Substitutions in a minibinder against shikimate kinase

Our target was a shikimate kinase from Bacilli, with this sequence: MNDNPFYIVGFMGTGKSTLFSFLKEYGEVIDLDLVIESMTGMEIATYFDRYGESAFRDVESKVLQQVTADYILTGGGVVERSENICWMRERGTMIHLNLPFDMCWERIKDSARPLVKRGREDVHALFQRRDQLYRKASVSIDASQSPEDIAKQIIRIKGEKV

The starting binder was a helical miniprotein of 74 residues: GLEEFKFYFHELFLRFLKAETQEEKERIFKEFIKIYKRIASQEGEEEQEKIRKYYKEFKKNYFRFNPELRRLTQ

Here is the predicted structure of the unmutated complex.
């Protein structure tokens, strides 16, 4: 049983999904958004449209509190609820993938994400608000590194804290 | 069919997340198995296989949430 899950948080464009492949060789990895999509039978965006953001955040919080793994990859908005931040910090280690907005934007600007279509200014405002929340993380890691190097750093930190 | 399946599993998933006791979680998981068997038995071979694949994948998520549920599938 995992007594110290590593919760990986970060804005869109920080490379969380890519990190999955590298971390799974060293322990059990869960992608929270994929679990939610599997259990609801719909994409996150569809869930938002059908049931609203508040309903999605309720499901997200419940799933977060009930899964366990060595590494838990979270959606960019998991920090929107302070109870989730408290959970991640108290029950495990909250790891922030830190990437400047301009680099995040370069990675996501051509994506089909609805938020990106609202424009750079709206995405930047969201980034600024969430950045304050991500900074409550236990550890911050420079996400401009390669995914392999990020994973090695995370694995080293977990080995030192166990 | 498969779409009917997905509808019931979403509803059960929400009830499972809200359940406060191991006993209630187990009851909901047993209901999930029962509903799978009922809906699958009403379908032709091709649709049964689609439902079975979805059921097996969804069951793994239950085990991720509550490993003790594995004992109920023997």
């Amino acid at each position: 049983m995992n007594d110290n899950p590593f919760y990986i948080v970060g804005f869109m464009g920080t490379g969380k999904s890519t990190l999955f492949s590298f971390l799974k060789e060293y322990g059990e990895v869960i992608d929270l958004d994929l679990v939610i999509e599997s259990m609801t039978g719909m994409e996150i965006a569809t869930y938002f449209d059908r049931y609203g953001e508040s309903a999605f955040r309720d499901v997200e919080s419940k799933v977060l509190q009930q899964v366990t793994a060595d590494y838990i990859l979270t959606g960019g908005g998991v920090v929107e609820r302070s109870e989730n931040i408290c959970w991640m910090r108290e029950r495990g280690t909250m790891i922030h993938l830190n990437l400047p907005f301009d680099m995040c934007w370069e990675r996501i600007k051509d994506s089909a994400r609805p938020l990106v279509k609202r424009g750079r200014e709206d995405v930047h405002a969201l980034f600024q608000r969430r950045d304050q929340l991500y900074r409550k993380a236990s550890v911050s890691i420079d996400a401009s590194q390669s995914p392999e190097d990020i994973a090695k750093q995370i694995i080293r930190i977990k080995g030192e804290k166990v | 069919g498969l779409e009917e399946f997905k509808f019931y599993f979403h509803e059960l998933f929400l009830r499972f997340l809200k359940a406060e006791t191991q006993e209630e979680k187990e009851r909901i998981f047993k209901e999930f198995i029962k509903i799978y068997k009922r809906i699958a038995s009403q379908e032709g071979e091709e649709e049964q296989e689609k439902i079975r694949k979805y059921y097996k994948e969804f069951k793994k998520n239950y085990f991720r949430f509550n490993p003790e549920l594995r004992r109920l599938t023997q």

The site lay mainly on two helical stretches of the target. One carried V35, S38, M39 and T40, and the other V59, K62, V63 and Q66, running on into a loop at V67 and T68. Every structure and outcome here was computed rather than measured, with changes in binding reflecting how a structure prediction model rated each interface. Each mutant was made from the best design so far, the current lead, and compared with it.

Let us begin with F65L, in the binder's third helix. Predicted binding strength seemed far higher than for the starting design. With phenylalanine here, the binder could not be placed on the target with any confidence. With leucine it settled, and the new side chain rested against target V63, Q66 and V67. Both residues are hydrophobic, so the difference was presumably one of shape, with leucine fitting where a broad, rigid ring could not. This mutant became the current lead.

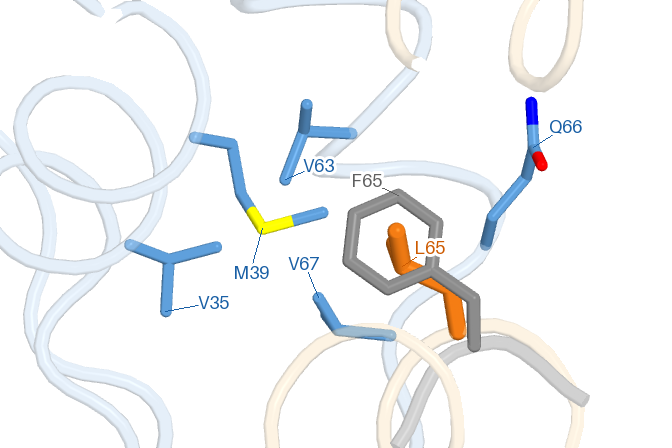
F65L with target V35, M39, V63, Q66 and V67, showing the old side chain in gray, the new one in orange and target residues in blue. These views use one predicted model apiece and draw its polar contacts as dashes; the text counts only contacts that most of the models share.

F13P, in the first helix, was predicted to disfavor complex formation strongly. Binder F13 had lain across target M39, T40, V59 and V63, bridging the two helical stretches, whereas the proline mutant found no reliable position. Proline removes that large ring and also lacks the backbone NH that a helix uses for hydrogen bonding, so either loss could have been responsible.

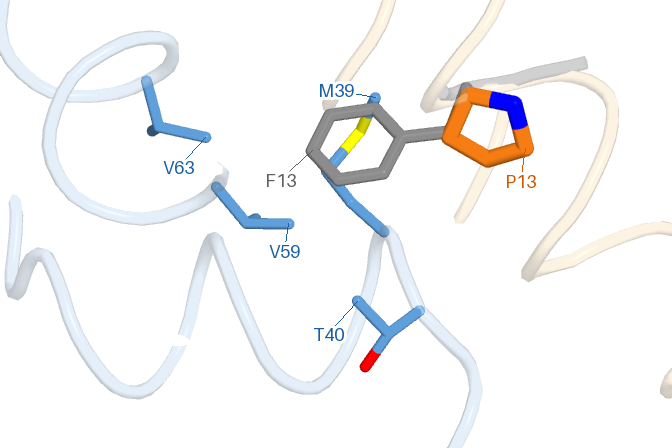
F13P with target M39, T40, V59 and V63.

What L17D did to modelled binding was reduce it sharply. One turn along from F13, binder L17 had nestled against target K62 and V63 while its backbone hydrogen-bonded to Q66. With aspartate, no convincing complex formed. A short, charged side chain is costly to strip of water, and was probably a poor partner for the valine, even with a lysine nearby.

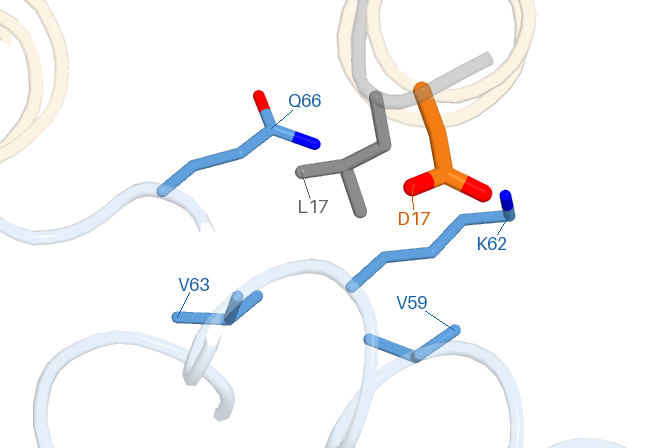
L17D laid onto the earlier design's pose, with target V59, K62, V63 and Q66.

Back at binder position 13, predicted binding for F13I came out far weaker than for the current lead. The ring's contacts with target M39, T40, V59 and V63 gave way to an uncertain placement of the whole binder. Isoleucine is hydrophobic and keeps its backbone NH, which suggests that this position needed the reach and flat face of phenylalanine as well as its greasiness.

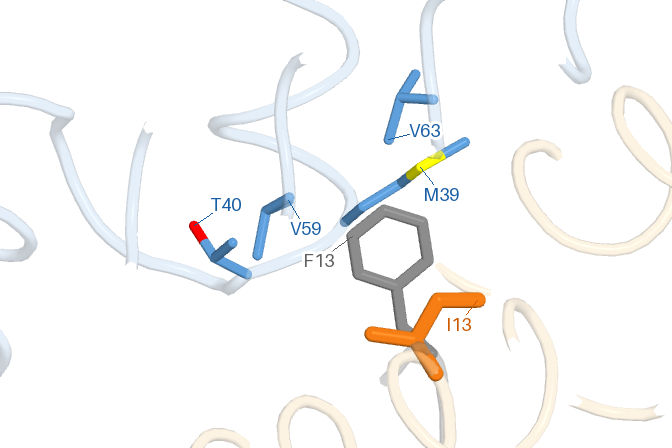
F13I with target M39, T40, V59 and V63.

R64Q, in the third helix, likely disfavored complex formation, with a plain drop in the prediction. Arginine had leaned on target I30 and hydrogen-bonded through its backbone to target T68. Glutamine did all of that too, so these contacts did not explain the result. One possibility is that the positive charge was useful near target E28. The current lead kept its arginine.

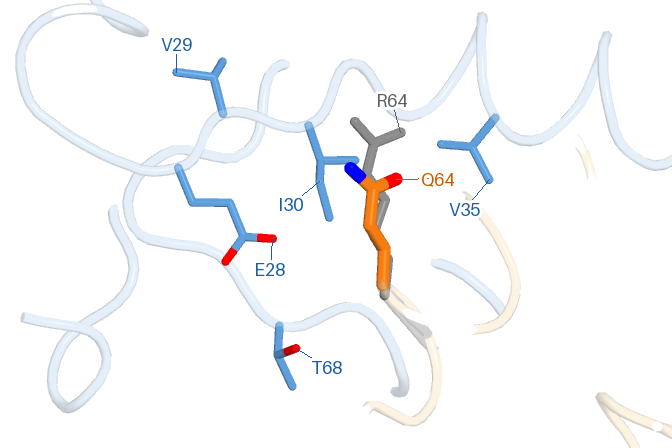
R64Q with target E28, V29, I30, V35 and T68.

The effect of L17F on computed binding was a large reduction. Like leucine, phenylalanine touched target K62 and V63, and it also pressed on M39 and Q66, but the backbone hydrogen bond to Q66 disappeared. Elsewhere, binder H10 gained contact with target M42 and hydrogen bonds to Y47 and Y51, while binder K25 and R64 lost their hydrogen bonds to target Q66 and T68, respectively. The larger ring seems to have shifted the binder, and the new contacts did not make up for the old.

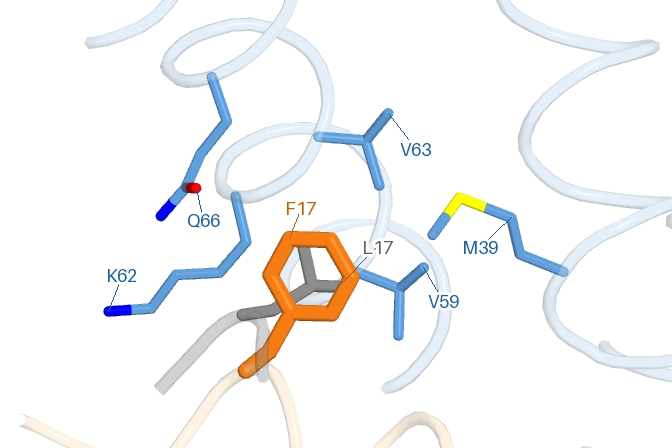
L17F with target M39, V59, K62, V63 and Q66.

For F63Y, in the third helix, predicted binding strength seemed level with the current lead. Phenylalanine had only grazed target T68, and tyrosine made no consistent contact at all. The added hydroxyl apparently had little to help or hinder, and the substitution was not carried forward.

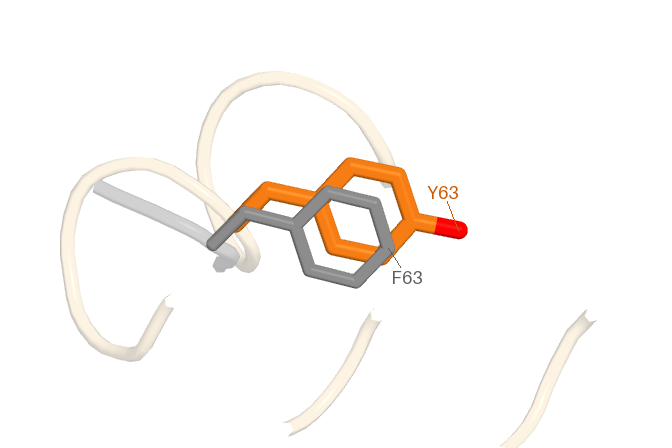
F63Y, with no target residue close enough to be drawn.

P67I, in the fourth helix, was expected to work heavily against complex formation. Proline had sat against target T68, whereas isoleucine had no lasting hold on the target. Binder R64 also lost its backbone hydrogen bonds to T68, and new contacts from binder L17 to target V59 and binder Y54 to target G41 did not compensate. Proline often suits the start of a helix, and here its rigidity may have held the nearby backbone in position.

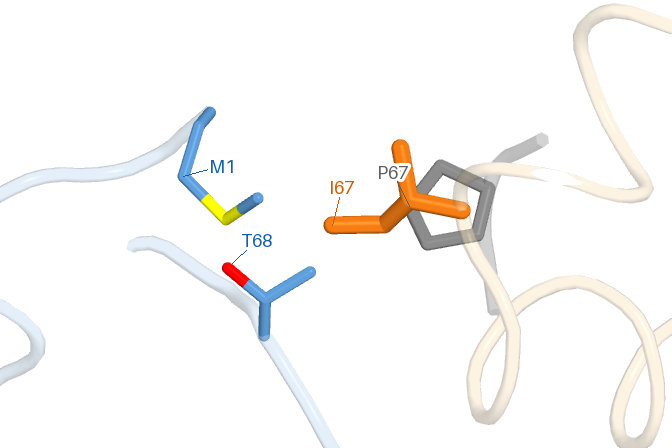
P67I with target M1 and T68.

What K18M did to predicted binding was essentially nothing. At this first-helix position, lysine and methionine both lay alongside target K62. The contact probably depended on the long nonpolar stem that the two side chains share, with charge mattering little. Lysine stayed.

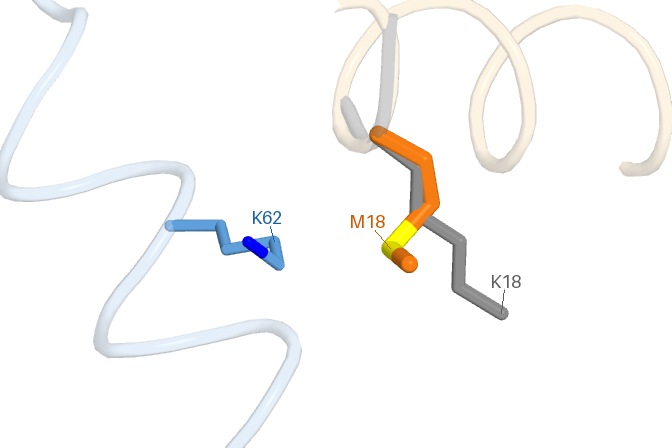
K18M with target K62.

With F58A, in the third helix, modelled binding strength was higher than for the current lead. Phenylalanine had covered target S38 and M39, while alanine touched only M39. However, binder K6 now reached target G41, and binder Y54 met both S38 and G41. Removing the ring may have let the surrounding surfaces draw closer. F65L/F58A became the current lead.

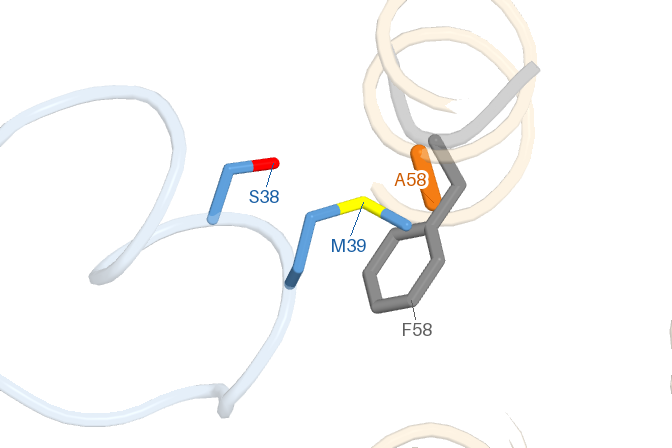
F58A with target S38 and M39.

F16I, in the first helix, likely disfavored complex formation, and by a wide computed margin. Binder F16 had merely brushed target Q66, yet the isoleucine mutant had no dependable binding arrangement. So faint a contact could not account for that. The ring may have supported the binder's own fold, or the beta-branched isoleucine may have sat poorly in the helix.

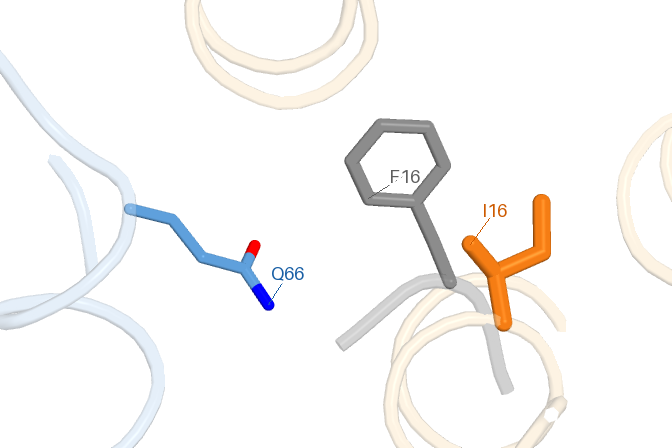
F16I with target Q66.

E57N, in the third helix, made essentially no difference to expected binding. Glutamate had scarcely reached target S38, and asparagine formed a hydrogen bond with it. Meanwhile, binder K6 lost contact with target G41, and binder Y54 stopped resting against S38. The gain and the losses may have cancelled, or all may have been minor. Glutamate was retained.

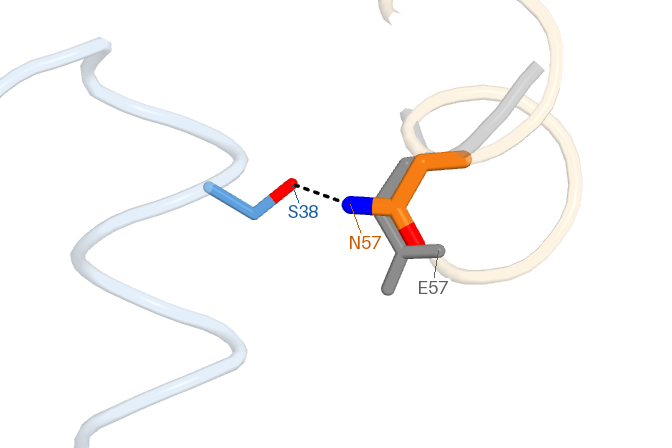
E57N with target S38.

L17F then came up again, now on the F65L/F58A background, and predicted binding strength was far lower than for the current lead. Leucine had kept its contacts with target K62 and V63 and its backbone hydrogen bond to Q66, but this time the phenylalanine mutant could not be confidently positioned at all. Trimming binder position 58 had apparently made no room for extra bulk at 17.

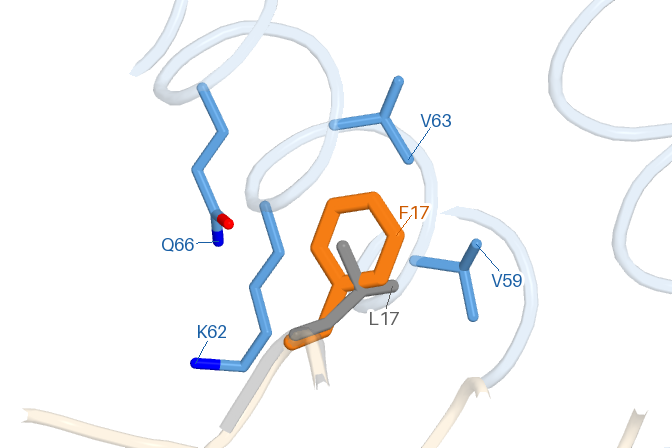
L17F laid onto the earlier design's pose, beside target V59, K62, V63 and Q66.

F9N, in the first helix, was predicted to favor complex formation strongly. Both the old and the new side chain only skimmed target M39, so the direct contact offered no explanation. Elsewhere, binder F13 picked up contact with target V59 and binder E57 formed a hydrogen bond to S38, while binder Y54 gave up its packing and hydrogen bond with target G41. Perhaps a smaller, polar residue at the rim let the binder seat itself better. F65L/F58A/F9N became the current lead.

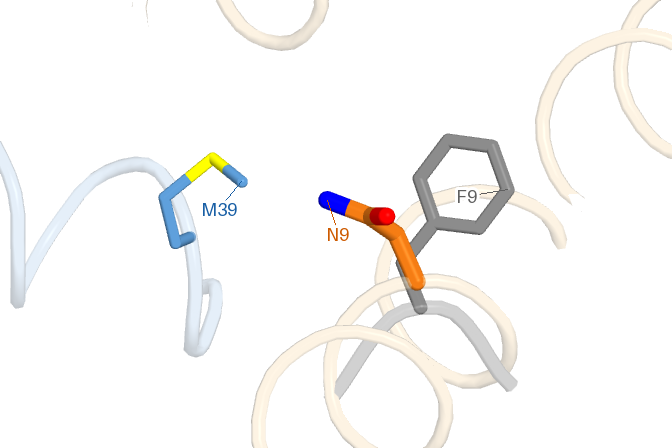
F9N with target M39.

What E57L did to modelled binding was next to nothing. Glutamate's hydrogen bond to target S38 was exchanged for leucine lying against the same serine. Together with the asparagine mutant, this suggested that binder position 57 was tolerant and its hydrogen bond dispensable. The current lead was unchanged.

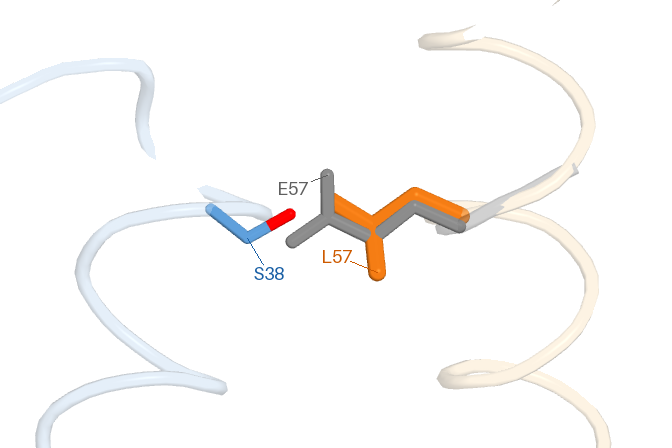
E57L with target S38.

For L65K, in the third helix, computed binding strength fell far below that of the current lead. Leucine had tucked against target V63, Q66 and V67, and with lysine no credible complex emerged. Lysine probably brought its charge too close to the two valines. Taken with the original phenylalanine, this pointed to a position that was selective for both shape and hydrophobicity.

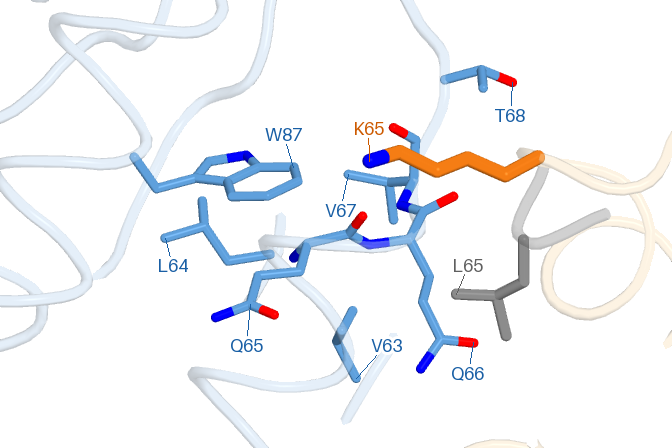
L65K laid onto the earlier design's pose, with target residues including V63, Q66, V67 and W87.

The best design overall was therefore F65L/F58A/F9N, which had a confidently modelled interface and was predicted to bind far better than the start. Its sequence was: GLEEFKFYNHELFLRFLKAETQEEKERIFKEFIKIYKRIASQEGEEEQEKIRKYYKEAKKNYFRLNPELRRLTQ

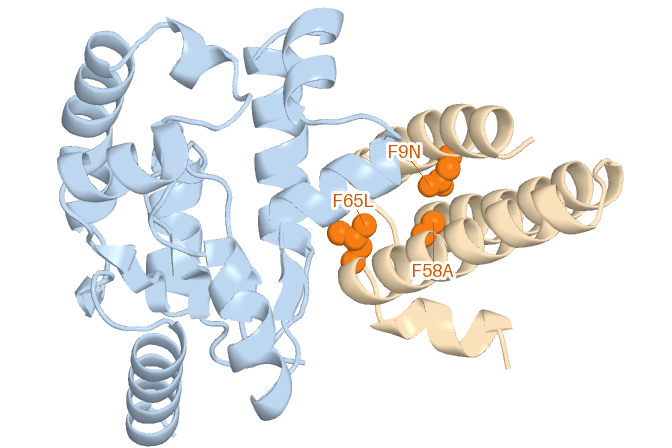
The whole final complex, with the target in pale blue, the binder in pale orange and the side chains that differ from the start as orange spheres.

So what does this target want from a binder? The predictions favored a closely fitted hydrophobic center over target M39, V59, V63 and V67. Three binder positions carried it: a phenylalanine at 13 spanning the two target helices, and leucines at 17 and 65 meeting on target V63. Around target M39, where binder N61 and Y62 also rested, they favored less bulk, with alanine at 58 and asparagine at 9 each preferred to phenylalanine.

At the edge, the predictions favored arginine at binder position 64, which in the final complex formed a salt bridge with target E28 and backbone hydrogen bonds with T68, along with proline at 67. Binder H10 against target T40 and Y51, and binder K25 hydrogen-bonded to target Q66, also belonged to the interface, although neither was varied. Binder positions 18, 57 and 63 tolerated the substitutions tried.

The things to avoid, by these predictions, were a charge or an aromatic ring at binder positions 17 and 65, proline or isoleucine at 13, and isoleucine in place of P67 or F16, even though F16 hardly met the target.